# Minibinder design against the potassium uptake protein TrkA

The binder covers an exposed β-strand on TrkA, the Trk system potassium uptake protein of Coprothermobacter, together with the helices and loops on either side. Small hydrophobic side chains line the middle of this surface, and charged ones lie around its rim.

Target sequence: MAKKSVAVLGLGRFGSAFAKTAAELGHEVIGLDKDETVIKELSPYLVVAAQADLYKLTKDDLMSLGIRNVDFAVVAISELDLSALLSMELLEEGIKVVARANTELQARLLRKLGVEKIIMPAAESGVRAAYQLLEGHIYDVMGIYTDLVMAELKPPNSWIGKKLSDLNVPSKYGVLVVGVKSSEDFILGNRDYVVKSSDILLITGKTQDVYNFLRQQR

Starting design, a 68-residue minibinder: MKLLYRDEDISIYRDEDFIIFRFRDGIPLYLFVRRSYLRKYREILKESKEPLSRKLFLSMIKVYPEEE

Co-folded model of the target and the binder:
Amino acid sequence: MAKKSVAVLGLGRFGSAFAKTAAELGHEVIGLDKDETVIKELSPYLVVAAQADLYKLTKDDLMSLGIRNVDFAVVAISELDLSALLSMELLEEGIKVVARANTELQARLLRKLGVEKIIMPAAESGVRAAYQLLEGHIYDVMGIYTDLVMAELKPPNSWIGKKLSDLNVPSKYGVLVVGVKSSEDFILGNRDYVVKSSDILLITGKTQDVYNFLRQQR
Amino acid sequence: MKLLYRDEDISIYRDEDFIIFRFRDGIPLYLFVRRSYLRKYREILKESKEPLSRKLFLSMIKVYPEEE
């Protein structure tokens, strides 16, 4: 896959996790944070690291550090005023921005400024945890498409002993059976597979369709 | 950390993996450039019109003079 270049402004818990993961995937990461200790800790993952008070950097200073040439910038700053200012300055220079938001109001403001991708990590984790702990085996593994989820479930009793192709799952339920966890292996998309009571099915679909399906199977 | 170069505008240091720039004028900035990335970063700075980029580029060639 093509190597990308990313700037991460703010290396708190979200920003540092993003930076570390991007670097581990082979991407080049430029990181900025006010805290020298954080910069030193993240240094194994960064190609360029700048310790700076981000309130004092001008737009020209930012561009001078090589940020103009990145594929996109992640604004992972908890202070709304600084987050909005930096996002706006980056957008003015034609740089794509992904921003972290703590509240729906903050997300709404950032959207009005032109930020297309907004991540609300705490809210997203809370929703996922509630489904996982209270409604069983739902996993959000497709963060790129916000309306797409995956879920694990035991097969409905009425499916046991039948071929997947005979169940017409997409037509009837609006979800897709991606595969079957059987014993220790995962078996992809086998139309002729006969469902067993010991199986775990992996399904995918639009968020509402998957949730509606799972509620029906309770 | 080892001092490599100092003038009226900038100090340049080196540690195991980085070249480190500290500016004496107006910008409260500590810049760490990974040594394996230095050649690519220098090219980025060379093509930039920004005054800080030029200072960084000239500073880098003082420490690592390389043909371009």

All structures here are computed, and every outcome is a prediction from scoring a modeled interface, with nothing measured.

At the start, the binder's fourth strand (L29 to R34) pairs with the target along V47 to Q51. The binder's first helix lies over target V48 and L65, and its second meets target S64. Each variant is built on the best design so far, called the incumbent, and compared with it. Mutations are always in the binder.

## 1. V33R

V33R is predicted to be severely damaging. Binder V33 sits in the pairing strand and rests on target V48, and with arginine there the model finds no reliable binding pose. A long, charged side chain is probably hard to accommodate in this small hydrophobic space.

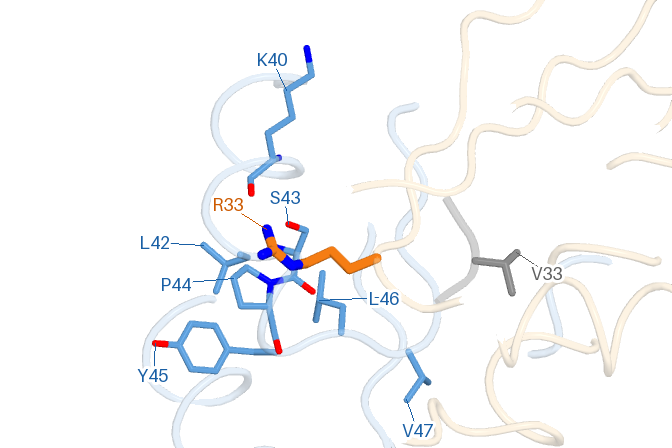
V33R overlaid on the earlier design's pose near target S43 to V47, with the old side chain in gray, the new one in orange and target residues in blue. These views use one predicted model apiece and draw its polar contacts as dashes; the description keeps to bonds found in a majority of the models.

## 2. Y41E

The Y41E variant is far inferior by the score. From the first helix, binder Y41 covers target V48 and L65 and hydrogen-bonds to the L65 backbone. Glutamate keeps no consistent contact with the target, and binder K40 also loses its packing against target E28. The likely cost is replacing a ring that suits a hydrophobic patch with a charge that prefers water.

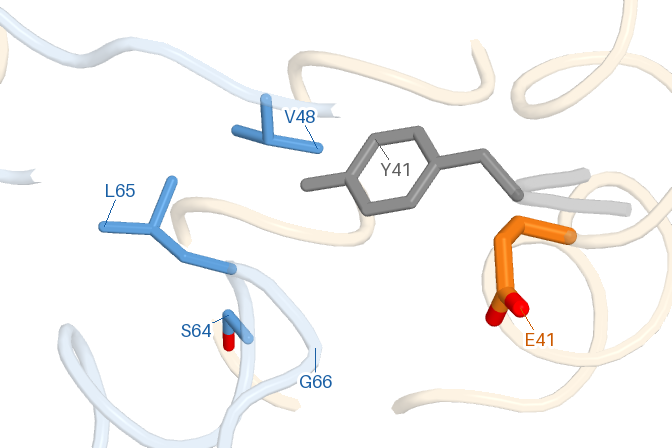
Y41E beside target V48, S64, L65 and G66.

## 3. R34Y

R34Y is expected to make a weaker binder. Binder R34, at the end of the pairing strand, hydrogen-bonds to the backbone of target S43, P44 and L46 and pairs main chain to main chain with V47. Tyrosine leans on S43 and P44 but keeps none of these bonds. Arginine's several donors appear well suited to the carbonyls exposed where this target helix ends.

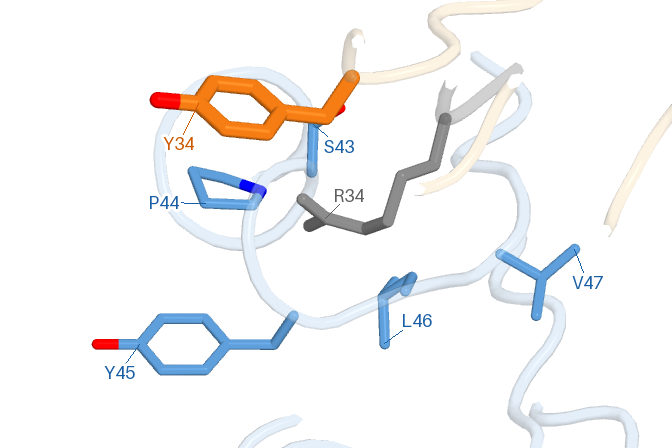
R34Y with target residues S43 to V47.

## 4. Y37F

Y37F is predicted to be tolerated, and the starting design remains the incumbent. Phenylalanine in the first helix touches target E28, V47 and V48, just as tyrosine does. This suggests that the ring does the work and the hydroxyl is dispensable.

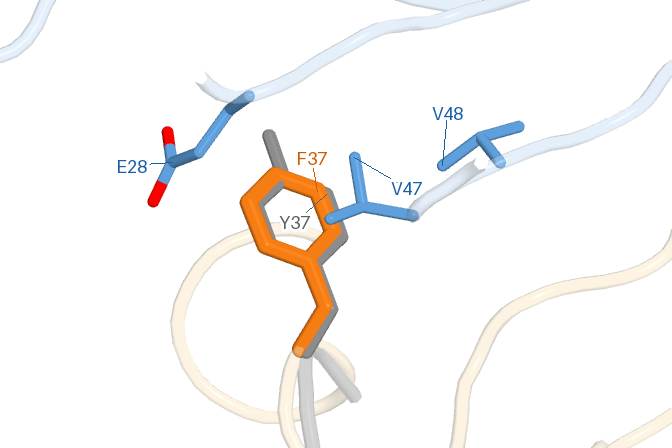
Y37F next to target E28, V47 and V48.

## 5. L31A+Y37E

With L31A+Y37E, the design is expected to be a much weaker binder, and no dependable pose emerges. Binder L31 in the incumbent reaches from the pairing strand to target V48, A50 and L65, while binder Y37 covers V48 too. Both mutations remove hydrophobic surface, and the glutamate may also be repelled by target E28. Their separate shares of the loss cannot be told apart here.

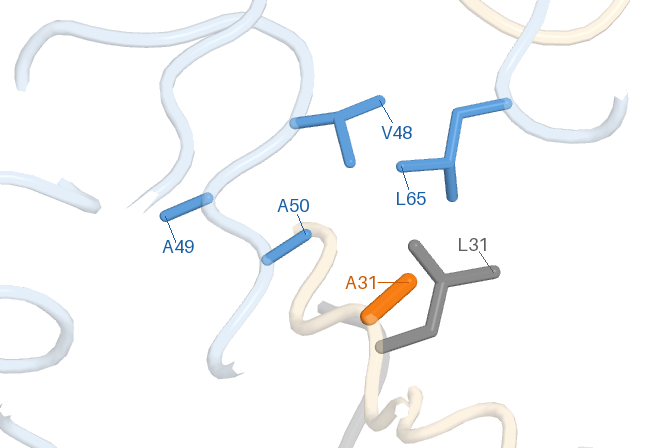
The L31A mutation with target V48, A49, A50 and L65.

## 6. Y37K

By the score, Y37K is inferior to the incumbent. Lysine touches target L46 and V47 but gives up the ring's contacts with E28 and V48, and no salt bridge to E28 forms. Nearby, binder R34 loses its hydrogen bonds to the backbone of target S43, P44 and L46. Since phenylalanine is tolerated here, a ring plausibly both covers the valines and steadies the neighboring arginine.

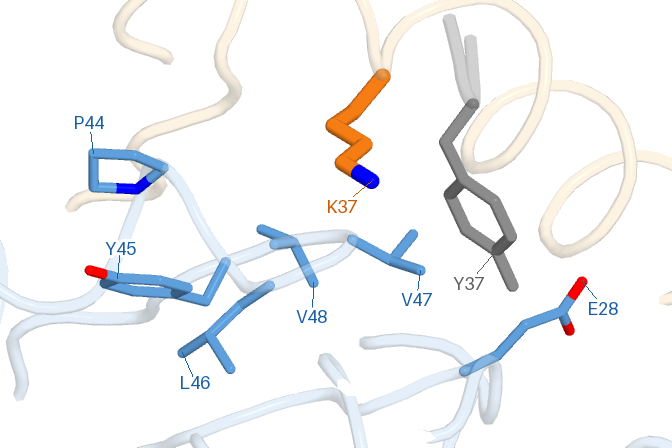
Y37K with target E28 and P44 to V48.

## 7. F18Q

The score is about level for F18Q, so the mutation is not kept. Binder F18, in the third strand, rests against target S43. Glutamine preserves that contact and adds hydrogen bonds to the serine's side chain and backbone, while binder L31 slips off target L65. This peripheral spot seems to accept either an aromatic or a polar side chain.

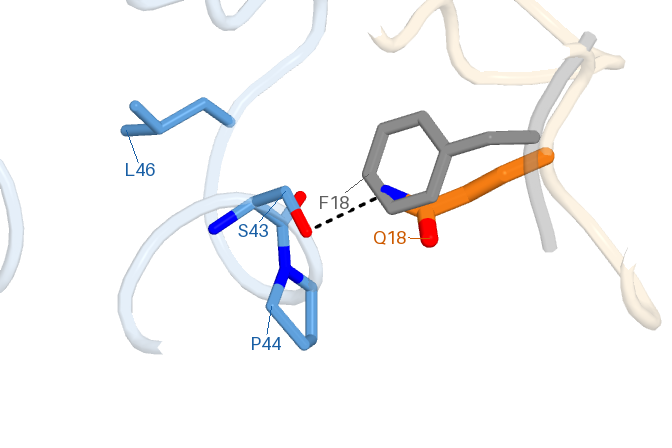
F18Q near target S43, P44 and L46.

## 8. L31E

A heavy loss of binding is predicted for L31E. The leucine's contacts with target V48, A50 and L65 give way to a complex that cannot be modeled with confidence. Those side chains offer a carboxylate no partner, so burying one among them is probably costly.

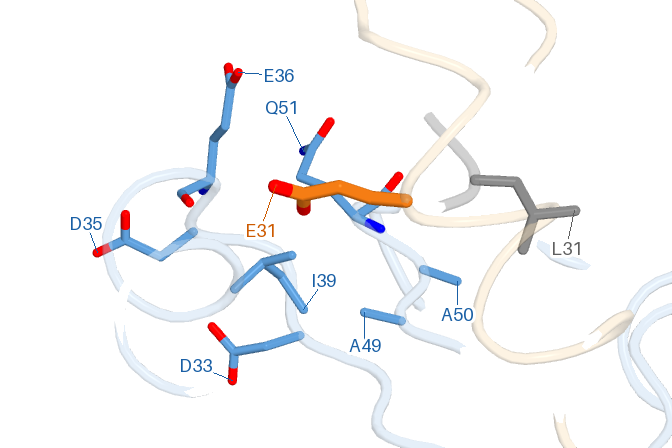
L31E superimposed on the earlier design's pose, with target D33, D35, E36, I39 and A49 to Q51.

## 9. Y41E+L56Q

Y41E+L56Q is predicted to be strongly damaging, leaving no trustworthy pose. Binder L56, in the second helix, only grazes target S64, whereas binder Y41 covers target V48 and L65. Y41E alone already fares very poorly and could account for the result, so the effect of L56Q is unknown.

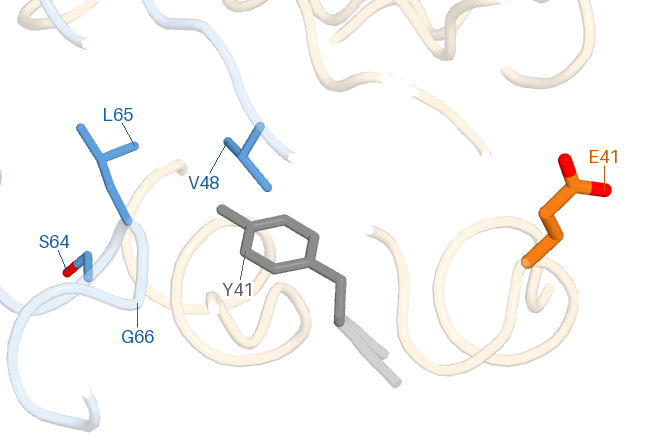
The Y41E mutation placed on the earlier design's pose, beside target V48 and S64 to G66.

## 10. F32S+L52P

The pair F32S+L52P is far inferior by the score, and the model cannot settle on a binding mode. Binder F32 lies against target I39 and A49 and makes a backbone hydrogen bond with A49. Binder L52, in the second helix, touches target S64. Serine would leave I39 poorly covered and proline could distort the helix, so either mutation or both may be responsible.

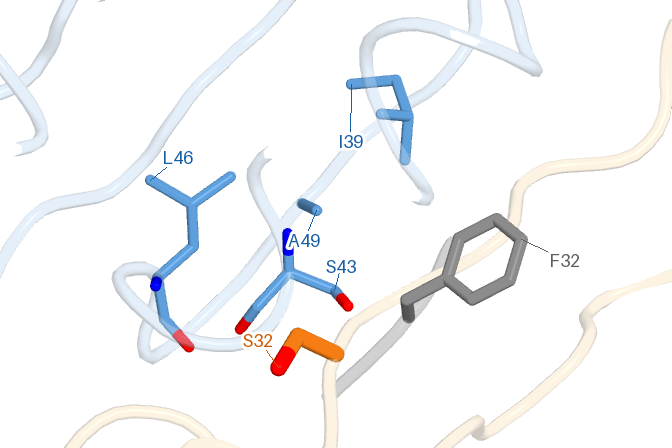
The F32S mutation overlaid on the earlier design's pose, with target I39, S43, L46 and A49.

## 11. R34I

R34I is expected to yield a much weaker binder, with no credible pose. Isoleucine's short, branched side chain has no donors to replace the arginine's bonds to the backbone of target S43, P44 and L46. Together with R34Y, this suggests that the site needs reach and hydrogen bonding, which hydrophobic bulk cannot supply.

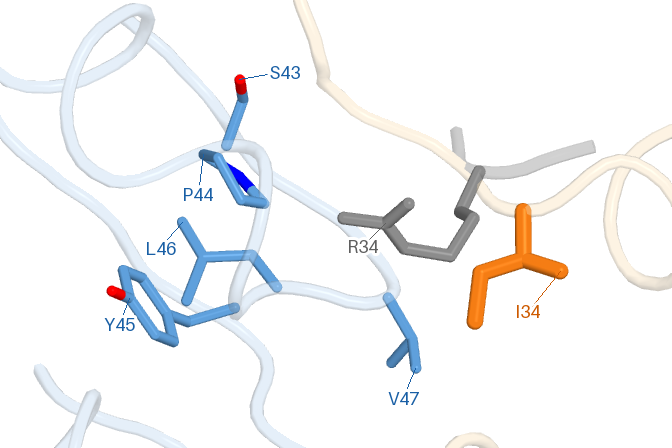
R34I set on the earlier design's pose, near target S43 to V47.

## 12. I27V

I27V is predicted to be tolerated, with no real gain, so the incumbent stays. Binder I27, in the loop before the pairing strand, only brushes target L57 and D61. Valine settles against target K56 and L57 as binder P28 loses its contact with K56. The rearrangement looks like an even trade.

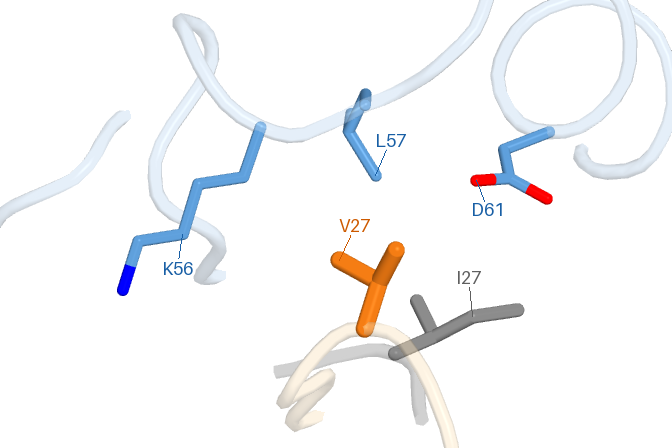
I27V with target K56, L57 and D61.

## 13. S48D

S48D is predicted to be advantageous and becomes the incumbent. Binder S48, in the loop between the helices, has no lasting contact with the target, but aspartate forms a salt bridge with target R68. Elsewhere, binder P28 shifts from target K56 to A52 and L65, and binder L29 gains a backbone hydrogen bond with target Q51. The new charge pair is the most direct explanation, perhaps helped by the added strand pairing.

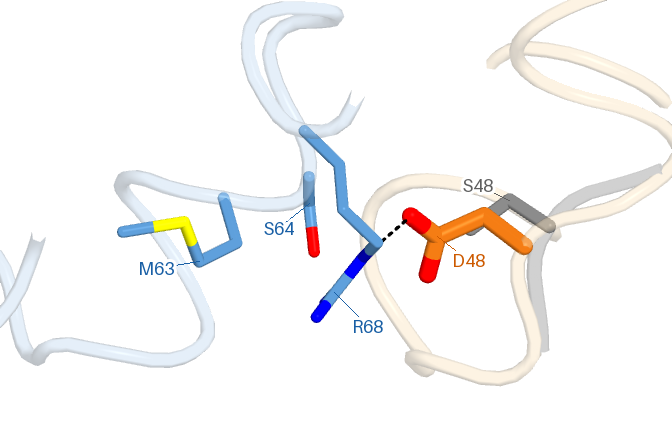
S48D beside target M63, S64 and R68.

## 14. Y41S

Added to the S48D design, Y41S is expected to make a far weaker binder, and its placement on the target becomes uncertain. Serine is too short to cover target V48 and L65 or to reproduce the tyrosine's bond to the L65 backbone. With both a charged and a neutral replacement faring badly, the loss of the tyrosine itself is the likely cause.

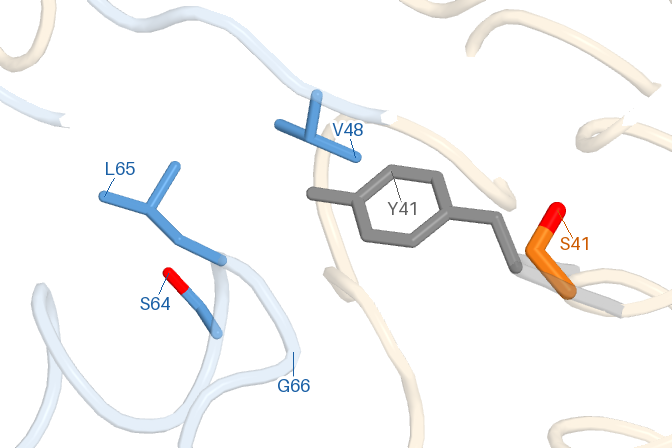
Y41S with target V48, S64, L65 and G66.

## 15. K2E+F32I

K2E+F32I is superior by the score, and both mutations join S48D in the incumbent. Binder position 2, in the first strand, makes no steady target contact as either residue. Binder I32 keeps the packing on target I39 and the backbone bond to A49, while its side chain touches S43 in place of A49. Binder R22 gains a salt bridge with target E36, though it also approaches the like-charged target K40.

Isoleucine favors β-strands and may fit well here, while K2E could act through overall charge or the fold. Neither is tested alone, so the credit cannot be assigned.

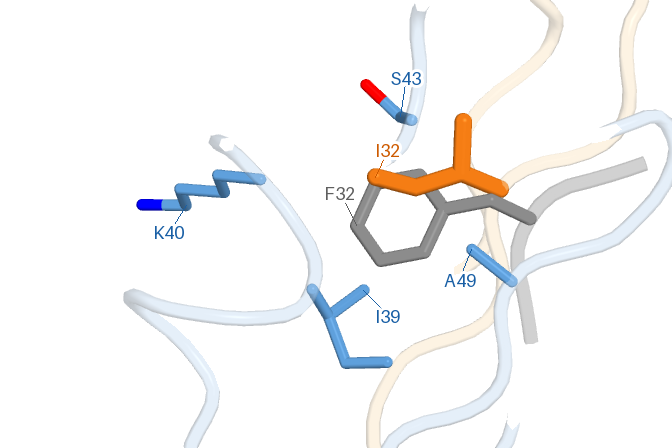
The F32I mutation among target I39, K40, S43 and A49.

## 16. Y30E+E50M

The score is essentially unchanged by Y30E+E50M, and neither mutation is carried forward. In the pairing strand, binder Y30 lies against target E36, I39, K40 and Q51, whereas glutamate keeps only the backbone bond to Q51. In the loop between the helices, methionine removes the like-charge clash of binder E50 with target D60 and touches both D60 and S64. The salt bridge from binder R22 to target E36 disappears. Losses and gains may cancel, or both mutations may matter little.

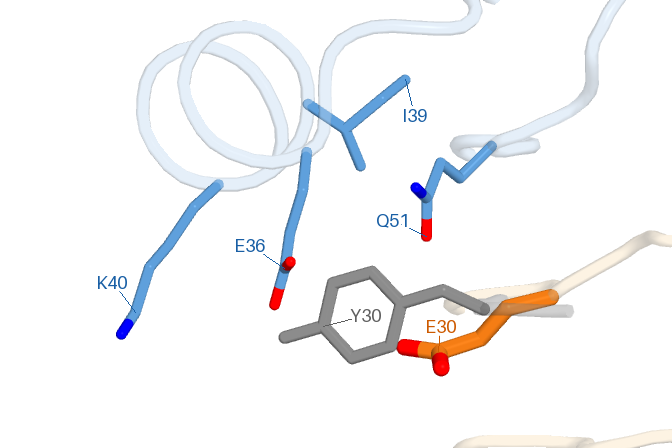
The Y30E mutation with target E36, I39, K40 and Q51.

## 17. L31A

L31A on its own is predicted to be damaging, so the incumbent stands. In this background binder L31 touches only target A50, and alanine still does, so the direct contacts do not explain the drop. Further off, binder R22 loses its salt bridge with target E36, and binder Y30 leaves target K40. The leucine's bulk may help seat the strand.

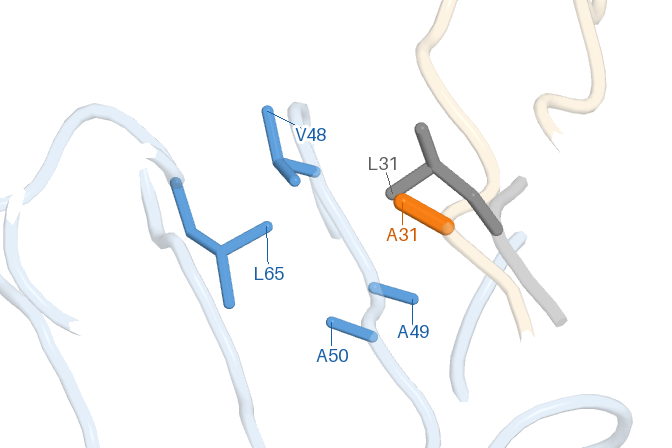
L31A near target V48, A49, A50 and L65.

## The best design

The best design carries K2E+F32I+S48D. It is expected to be a stronger binder than the starting design, and its interface is modeled with confidence.

Final sequence: MELLYRDEDISIYRDEDFIIFRFRDGIPLYLIVRRSYLRKYREILKEDKEPLSRKLFLSMIKVYPEEE

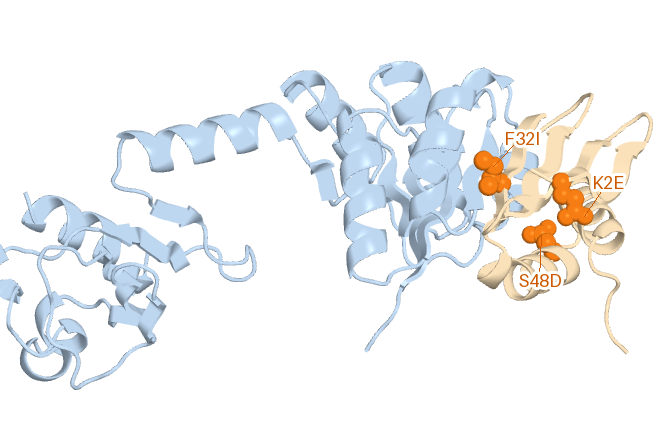
The final complex, with the target in pale blue, the binder in pale orange and the side chains that differ from the start as orange spheres.

## What this target wants from a binder

The predictions favor a binder strand that pairs with target V47, A49 and Q51 and presents hydrophobic side chains: leucine at binder position 31, isoleucine or phenylalanine at 32, and valine at 33. They favor aromatic cover for target V47, V48 and L65, from tyrosine or phenylalanine at binder position 37 and tyrosine at 41.

At the edges, the models prefer arginine at binder position 34, bonding to the target backbone around P44, and aspartate at 48, pairing with target R68. Binder positions 18 and 27 appear more permissive, as do 30 and 50 when changed together.

The changes to avoid, by these predictions, are placing a charge at binder position 31, 33, 37 or 41, shrinking the side chain at 31 or 41, and trading binder R34 for an aromatic or branched hydrophobic residue.